# Fitting an antibody Fv to an RNA polymerase alpha C-terminal domain protein

This site posed a problem of mixed chemistry: a short helical stretch set aliphatic side chains beside acidic and amide groups, with arginines on one side and a proline-rich tail on the other. A binder had to cover the greasy surface without leaving the polar groups short of partners. The target was a DNA-directed RNA polymerase subunit alpha C-terminal domain-containing protein from Streptosporangium. All structures and binding effects described here came from computation, and none was measured.

Target sequence: MTPSDSPSDTNYARVPIEELGLTVRAYAPLKRAGINTYGELIAHSEQDLLAIDRNSPRYVEEVKRQLAAIGLSLQQPPAPPH

Starting Fv: VH: EVQLVQSGAEVKKPGESLRISCKGSGYNFAYYFIEWVRQMPGKGLEWMGDIYPNLSLITYSPSFQGHVTISADKSISTAYLQWSSLKASDTAMYYCARRNKRGIQPFDYWGQGTLVTVSS VL: DIVMTQTPLSLPVTPGEPASISCKSSQSLYDDDDDKNYLTWYLQKPGQSPQLLIYWASNRYSGVPDRFSGSGSGTDFTLKISRVEAEDVGVYYCQNNYDNVFTFGQGTKLEIK

Backbone model:
Amino acid sequence: MTPSDSPSDTNYARVPIEELGLTVRAYAPLKRAGINTYGELIAHSEQDLLAIDRNSPRYVEEVKRQLAAIGLSLQQPPAPPH
Amino acid sequence: EVQLVQSGAEVKKPGESLRISCKGSGYNFAYYFIEWVRQMPGKGLEWMGDIYPNLSLITYSPSFQGHVTISADKSISTAYLQWSSLKASDTAMYYCARRNKRGIQPFDYWGQGTLVTVSS
Amino acid sequence: DIVMTQTPLSLPVTPGEPASISCKSSQSLYDDDDDKNYLTWYLQKPGQSPQLLIYWASNRYSGVPDRFSGSGSGTDFTLKISRVEAEDVGVYYCQNNYDNVFTFGQGTKLEIK
């Protein structure tokens, strides 16, 4: 038995985004932006993803749902200065 | 309050380089597009291009592609518009503006403008 | 590029009278994902930067008086001022906010006669 069988493996940073089960509509803009792993994906905010592909905001909601299903979420941007 | 403050007026000769700036404050600068708009003397508004500073995503109007360079330094909340070699036809007022978030899209805050005069 | 065509280009108006400005786009500005028309109106008062009036074809921006209204869909849009005031003088621009090239109309200069 190996550590890789553990459900609490914290090496999700290296997991390819192909494992997230996204439709082509969501997968394509992420790949065009060079987002290839879960670690890279969750380093982005919702606003970042919306800036990447203005044509279809629905893909961002799909990404959020699939991340939430595995206990992950997009980065929250810093509060505005003031 | 959201503000965009542009660099001062410029008087230049053809062939000279120039970089003008647009500094944003009162909001999270890196997460909003900055738009550049030209207004030639007595003429209307022309969209030139934009930048999303957090990811350095740049789009140019086809009319301006290859004629100007758009950039930003998010560490000082500043966007730039730059010419390597000015022409007399570059004489205009140049505005920066902030684009509102995806799903609304208007240019909601505008800088005061930078007048660039290029004359031989 | 989406071409934006405004009519009229010059609009002299007596104070207190209505004004109407047409804007037509060469392509539809309607996004069926969110049921919005991505058409924006701006006013540039003399000597000033442009200011946002209306977005999504018909939504007034914060602080804009209710005498301003926008309507239309697809490719045909209208800005109306129900009762023109002296402070309304300037150049009105429509803008495509639908695609990645945010083209403006030519402008309509509203003047008090």

Numbering is sequential along each chain. Antibody residues are marked VH or VL, and each variant was built on the running best and compared with it.

## VH p.Tyr52Phe

The CDR-H2 mutation VH p.Tyr52Phe sharply reduced predicted binding. Tyrosine had packed against target Asp48 and Ala51 and hydrogen-bonded to Asp48, including its backbone. The variant had no reliable pose. Since phenylalanine lacks only the hydroxyl, that group was probably central to recognition.

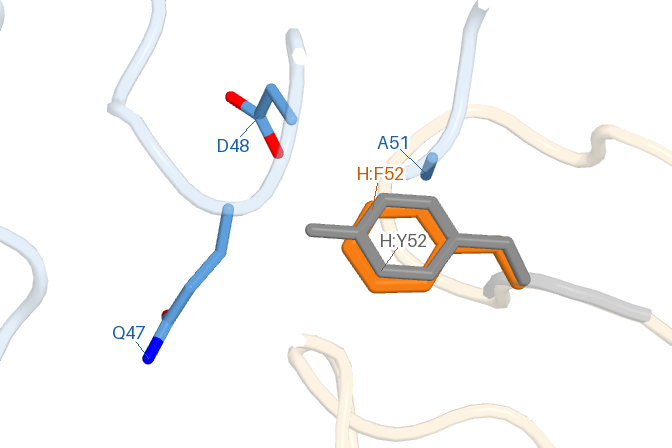
VH p.Tyr52Phe laid onto the earlier pose near target Gln47, Asp48 and Ala51, with the old side chain gray, the new one orange and target residues blue. Only one of the repeated predictions is pictured each time, with dashes for its possible hydrogen bonds; a bond that most other predictions lack is treated as absent in the text.

## VH p.Tyr31Leu

Predicted binding was also greatly reduced by VH p.Tyr31Leu in CDR-H1. The tyrosine had rested against target Gln47, Pro77 and Pro78, whereas the leucine variant could not be placed with confidence. Aromatic faces stack well on prolines, and a branched aliphatic group may have been a poor substitute.

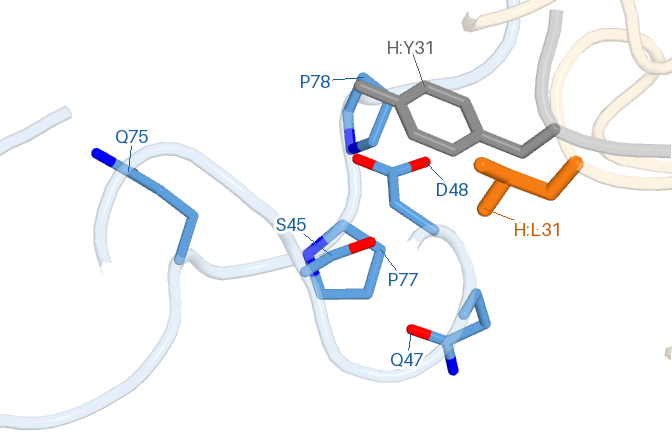
VH p.Tyr31Leu with target Gln47, Pro77 and Pro78.

## VH p.Phe33Leu

VH p.Phe33Leu, in the same loop, reduced predicted binding. Phenylalanine had covered target Ala51, and no dependable pose emerged without it. Alanine protrudes so little that a larger partner may have been needed to fill the space above it.

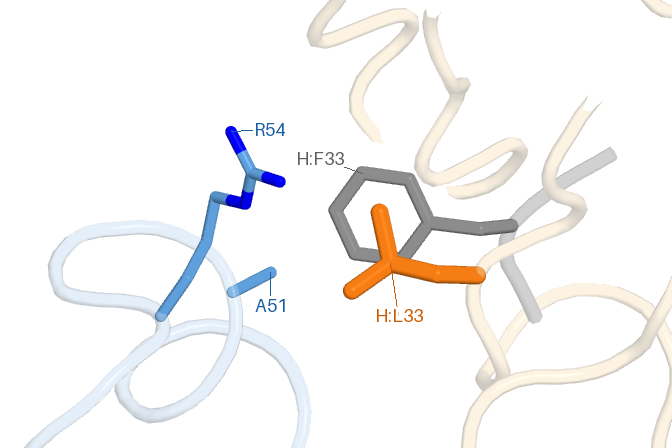
VH p.Phe33Leu beside target Ala51 and Arg54.

## VH p.Lys101Val

With VH p.Lys101Val in CDR-H3, predicted binding improved. Lysine had only grazed target Gln47, while valine packed against Gln47, Leu50 and Ala51. A compact nonpolar group apparently suited this helical face better than a long, charged one. VH Arg102 also gained a salt bridge to target Glu46, and this variant became the running best.

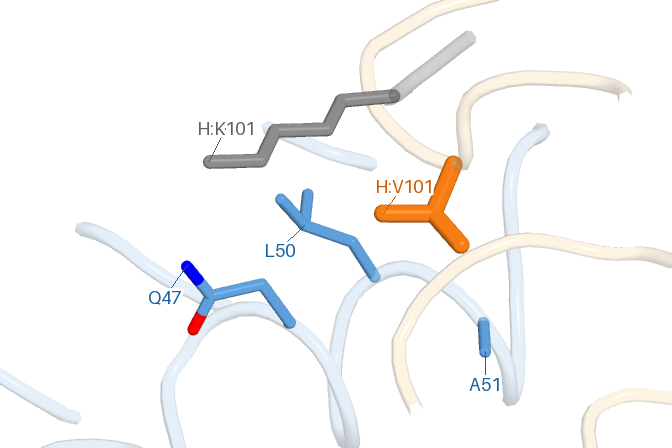
VH p.Lys101Val with target Gln47, Leu50 and Ala51.

## VH p.Asn28Asp

VH p.Asn28Asp in CDR-H1 led to reduced predicted binding. Asparagine had hydrogen-bonded to the backbone of target Pro78 and lain against Pro80; aspartate merely brushed Pro78. Proline's backbone offers a carbonyl but no NH, so losing the side-chain donor was the likely cause.

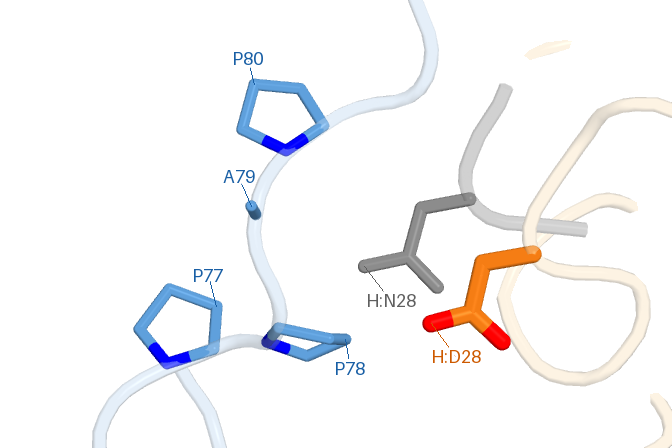
VH p.Asn28Asp near target Pro78 and Pro80.

## VH p.Tyr31Phe and VH p.Tyr52His

Combining VH p.Tyr31Phe with VH p.Tyr52His reduced predicted binding severely. No trustworthy pose replaced the tyrosines' contacts with the target's helix and tail. Histidine can donate a hydrogen bond but may have fallen short of target Asp48. The pairing left open whether VH position 31 needed its hydroxyl.

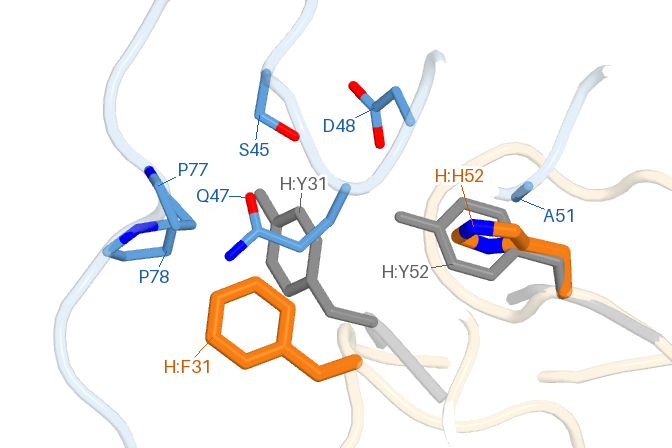
VH p.Tyr31Phe and VH p.Tyr52His laid onto the earlier pose near target Asp48, Pro77 and Pro78.

## VH p.Tyr52Lys

A large reduction in predicted binding followed VH p.Tyr52Lys, and the pose was again uncertain. Lysine could in principle pair with target Asp48, but charge apparently could not replace a rigid ring that both covered Ala51 and positioned a hydroxyl.

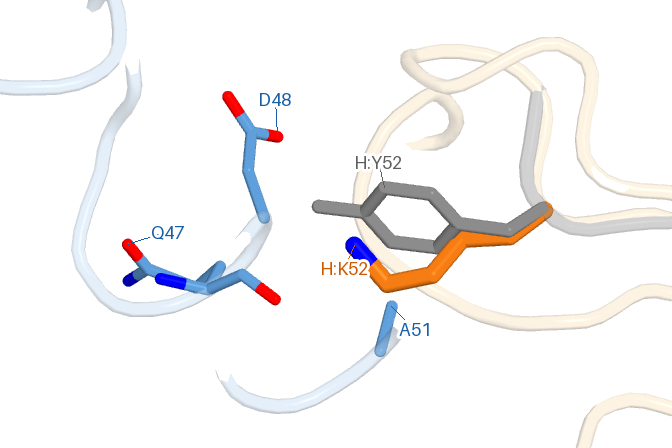
VH p.Tyr52Lys laid onto the earlier pose near target Gln47, Asp48 and Ala51.

## VH p.Asn28Tyr and VH p.Asn54Lys

Together, VH p.Asn28Tyr and VH p.Asn54Lys reduced predicted binding. The new tyrosine spread along target Pro78, Ala79, Pro80 and Pro81 but lost the backbone hydrogen bond. In CDR-H2, lysine exchanged asparagine's hydrogen bond to target Asp48 for packing and a salt bridge, and hydrogen-bonded to Gln75. VH Tyr31 added a backbone hydrogen bond with target Gln47. These richer contacts did not explain the decline.

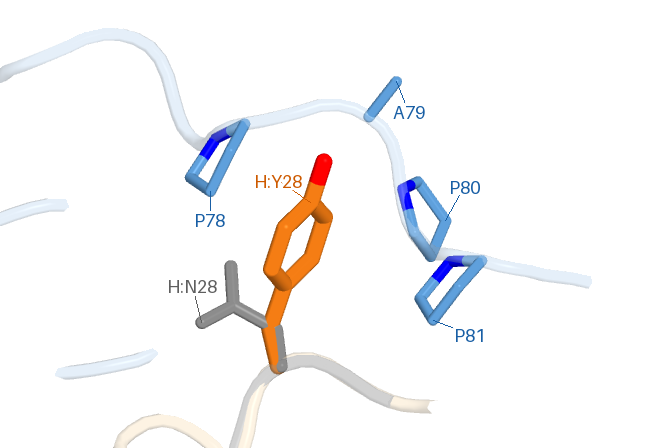
VH p.Asn28Tyr along target Pro78 to Pro81, with the old binder laid onto the new pose.

## VL p.Asn100Asp

VL p.Asn100Asp in CDR-L3 left predicted binding essentially unchanged. Asparagine made only glancing contact with target Arg54 in the running best. Aspartate packed against that arginine without forming a salt bridge, and was not carried forward.

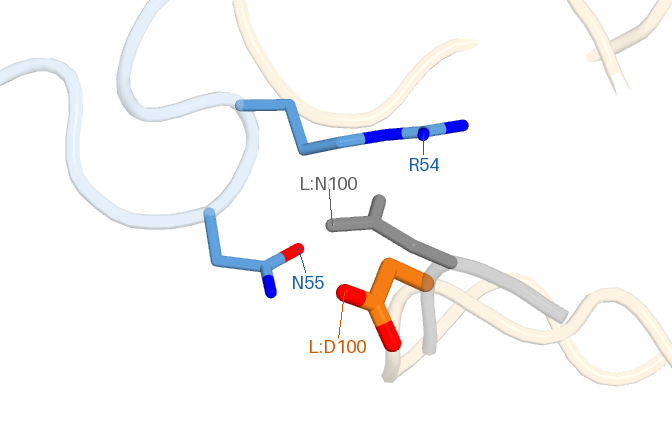
VL p.Asn100Asp beside target Arg54 and Asn55.

## VH p.Tyr31Trp and VH p.Val101Leu

Predicted binding was reduced when VH p.Tyr31Trp accompanied VH p.Val101Leu. Tryptophan preserved the contacts with target Gln47, Pro77 and Pro78. Leucine kept Gln47 and Ala51 but lost Leu50, and VH Asn28 came away from target Pro80. Either larger side chain could have disturbed the fit.

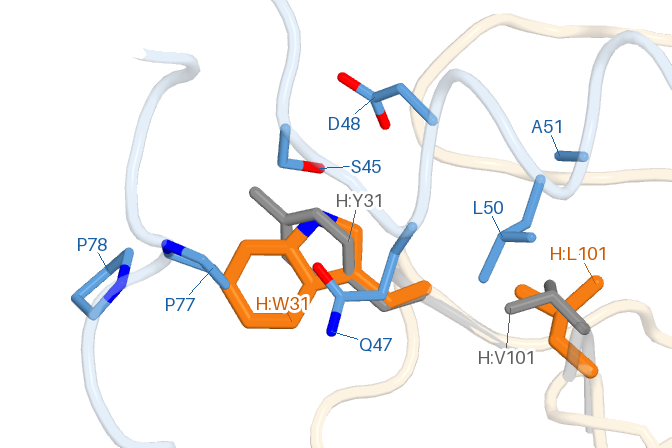
VH p.Tyr31Trp and VH p.Val101Leu with target Gln47, Leu50, Ala51, Pro77 and Pro78.

## VH p.Tyr31Arg and VH p.Tyr52Ser

The pair VH p.Tyr31Arg and VH p.Tyr52Ser greatly reduced predicted binding and yielded no credible pose. Both rings were gone, and serine's hydroxyl probably sat too close to the antibody backbone to reach target Asp48. The separate effects could not be resolved.

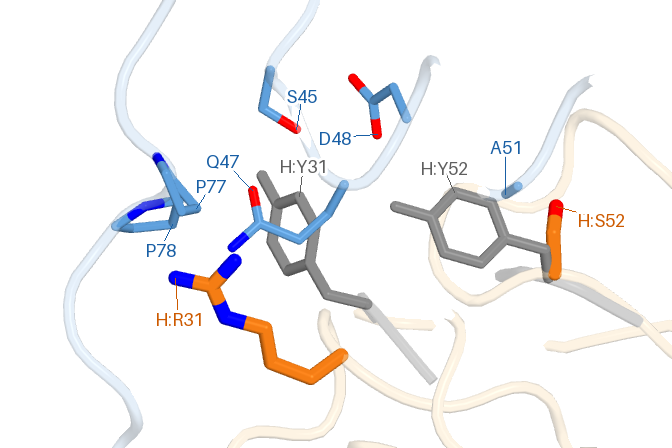
VH p.Tyr31Arg and VH p.Tyr52Ser laid onto the earlier pose near target Asp48, Pro77 and Pro78.

## VH p.Leu57Gln

In CDR-H2, VH p.Leu57Gln reduced predicted binding. Packing against target Ala51 and Ile52 gave way to a hydrogen bond with the Ala51 backbone, and VH Leu55 lost touch with target His44. The polar contact seemed insufficient to repay the lost hydrophobic cover.

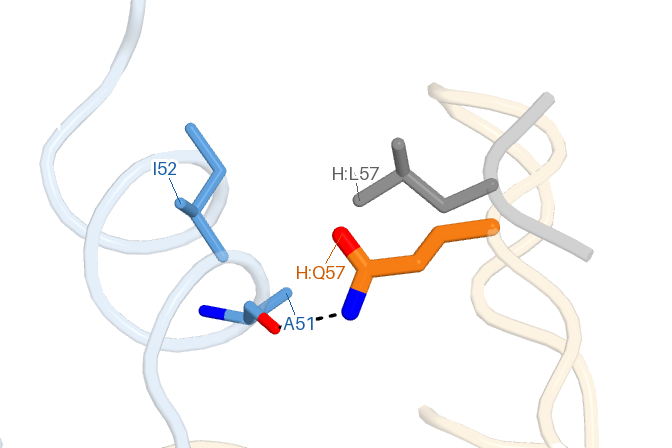
VH p.Leu57Gln next to target Ala51 and Ile52.

## VH p.Tyr31Asp and VH p.Phe33Gly

VH p.Tyr31Asp plus VH p.Phe33Gly produced a steep reduction in predicted binding. The aromatic groups facing the target's prolines and Ala51 were both removed, and the complex could not be modelled reliably. Lost packing was plausible at either position.

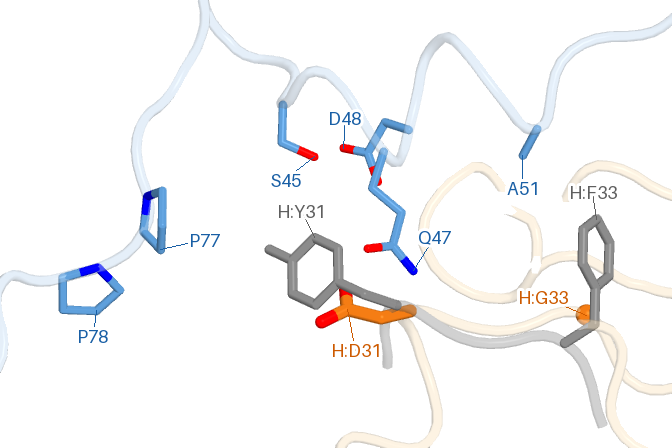
VH p.Tyr31Asp and VH p.Phe33Gly with target Ala51, Pro77 and Pro78.

## VH p.Leu57Ser

Predicted binding was reduced with VH p.Leu57Ser. Serine gave up target Ala51 and Ile52 and scarcely reached Arg54, while VH Leu55 again lost target His44. Two polar replacements of different lengths thus suggested a need for nonpolar bulk.

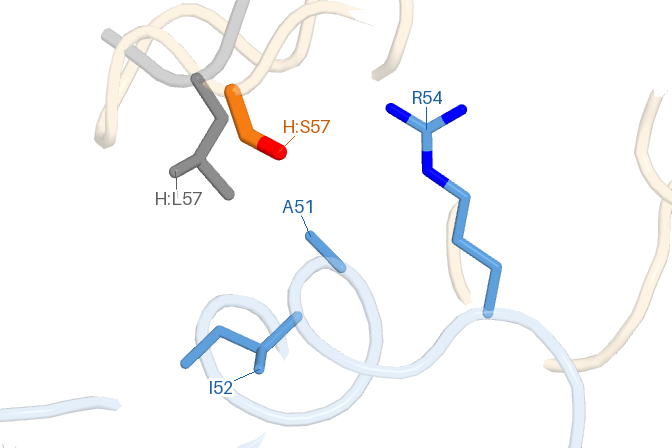
VH p.Leu57Ser near target Ala51, Ile52 and Arg54.

## VH p.Asn54Asp and VH p.Val101Ile

Introducing VH p.Asn54Asp with VH p.Val101Ile strongly reduced predicted binding, leaving the pose undetermined. Aspartate replaced a hydrogen-bond partner of target Asp48 with a potentially repulsive charge. Isoleucine might also have crowded target Gln47, Leu50 and Ala51, so neither mutation could be singled out.

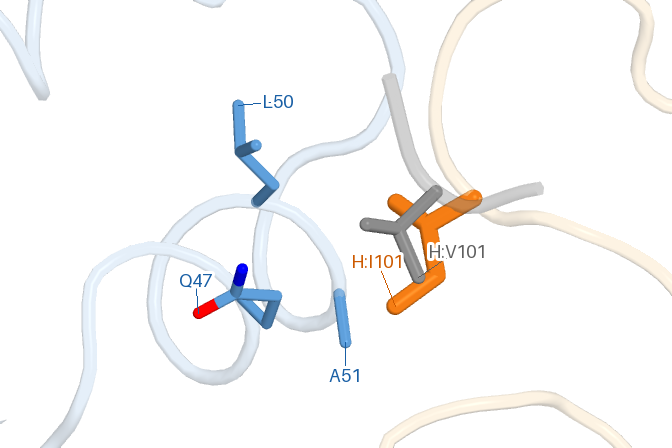
VH p.Val101Ile with target Gln47, Leu50 and Ala51.

## VH p.Arg102Tyr and VL p.Asp34Glu

VH p.Arg102Tyr in CDR-H3 and VL p.Asp34Glu in CDR-L1 jointly improved predicted binding. Tyrosine surrendered arginine's salt bridge to target Glu46 but kept Leu50, packed against Glu46 and Gln47, and hydrogen-bonded to Gln47. Glutamate, one carbon longer than the previously unengaged aspartate, formed a salt bridge with target Arg58. VH Val101 lost contact with target Ala51. Either mutation could have supplied the gain, and both entered the running best.

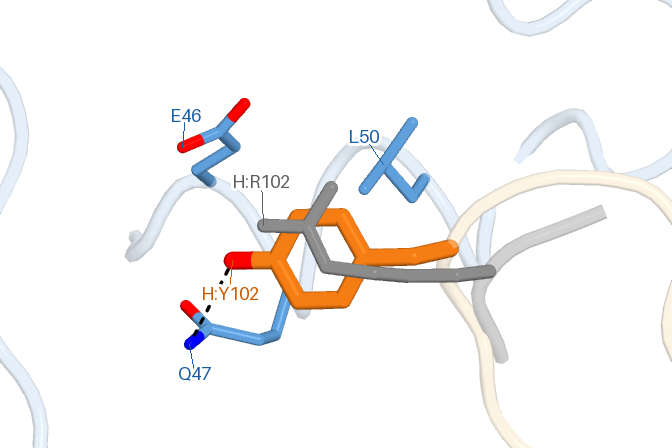
VH p.Arg102Tyr with target Glu46, Gln47 and Leu50.

## VH p.Asn100Glu and VL p.Asn97Glu

Predicted binding improved with VH p.Asn100Glu in CDR-H3 and VL p.Asn97Glu in CDR-L3. Neither asparagine had held a steady target contact. Afterwards VH Glu100 still had none, and VL Glu97 only skimmed target Asn55, so direct contacts did not explain the gain.

Elsewhere, VL Asp33 gained a salt bridge to target Arg25, and VL Asn100 a backbone hydrogen bond with target Arg54. VH Tyr102 picked up target Pro57 while losing its Glu46 packing and Gln47 hydrogen bond, and VH Thr59 lost a hydrogen bond to target Arg54. Added negative charge may have suited this arginine-bearing surface. Both mutations were carried forward.

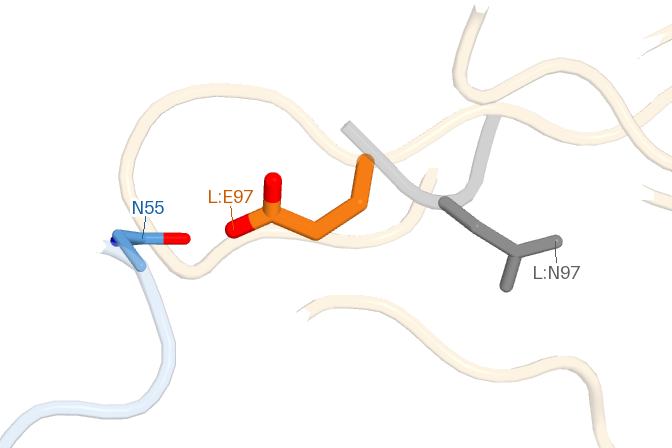
VL p.Asn97Glu beside target Asn55.

## VL p.Asn100Asp in the updated background

Predicted binding was again about unchanged by VL p.Asn100Asp. Asparagine now hydrogen-bonded to target Arg54 and Asn55; aspartate kept a bond to Asn55 but only packed against Arg54. The mutation was not retained.

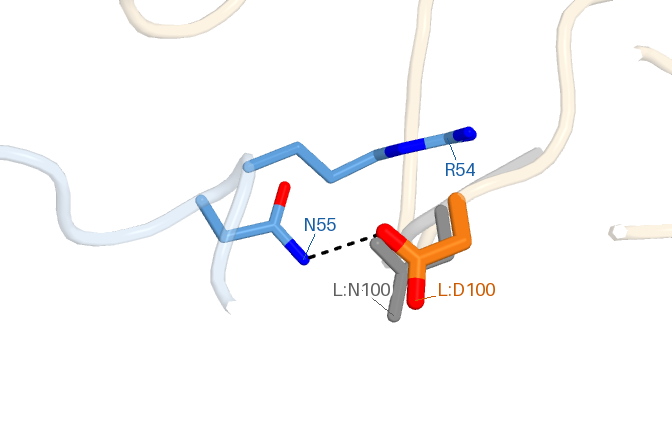
VL p.Asn100Asp with target Arg54 and Asn55.

## The resulting design

The best design carried VH p.Asn100Glu, VH p.Lys101Val, VH p.Arg102Tyr, VL p.Asp34Glu and VL p.Asn97Glu. Its predicted binding was greatly improved over the start, with a confidently modelled interface.

Final Fv: VH: EVQLVQSGAEVKKPGESLRISCKGSGYNFAYYFIEWVRQMPGKGLEWMGDIYPNLSLITYSPSFQGHVTISADKSISTAYLQWSSLKASDTAMYYCARREVYGIQPFDYWGQGTLVTVSS VL: DIVMTQTPLSLPVTPGEPASISCKSSQSLYDDDEDKNYLTWYLQKPGQSPQLLIYWASNRYSGVPDRFSGSGSGTDFTLKISRVEAEDVGVYYCQNEYDNVFTFGQGTKLEIK

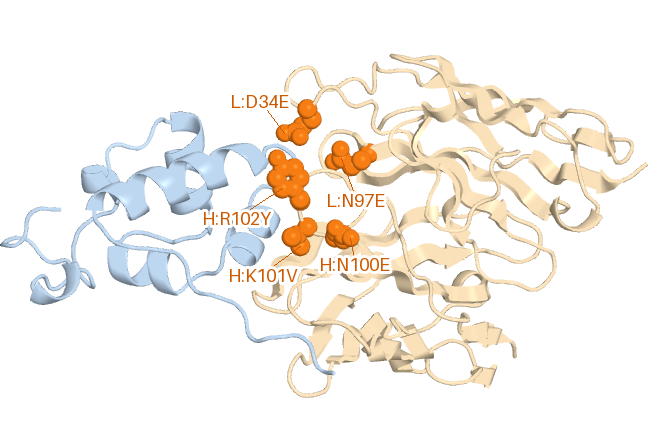
The final complex, with the target pale blue, the binder pale orange and the mutated side chains as orange spheres.

## What the target wanted

At the helix, the predictions favored VH Tyr52 and VH Asn54 as hydrogen-bond partners for target Asp48. Around them they favored nonpolar cover: aromatic VH Phe33 over target Ala51, VH Leu55 and Leu57 against target Ile52, and compact VH Val101 beside target Leu50. Along the proline tail, they favored the ring of VH Tyr31 and the amide donor of VH Asn28.

At the basic edge, the favored design paired VL Asp33 with target Arg25, VL Glu34 with target Arg58, and VH Asp50 with target Arg54, although VH Arg99 remained close to that last arginine. VH Tyr102 covered target Leu50 and Pro57. That tyrosine and the new glutamates were supported only in pairs, while VL position 100 accepted asparagine or aspartate.

The predictions argued against replacing VH Tyr52, trading the CDR-H1 rings for leucine, making VH position 57 polar, or placing aspartate at VH position 28. With weaker evidence, they also discouraged an acid facing target Asp48 and anything larger than valine at VH position 101.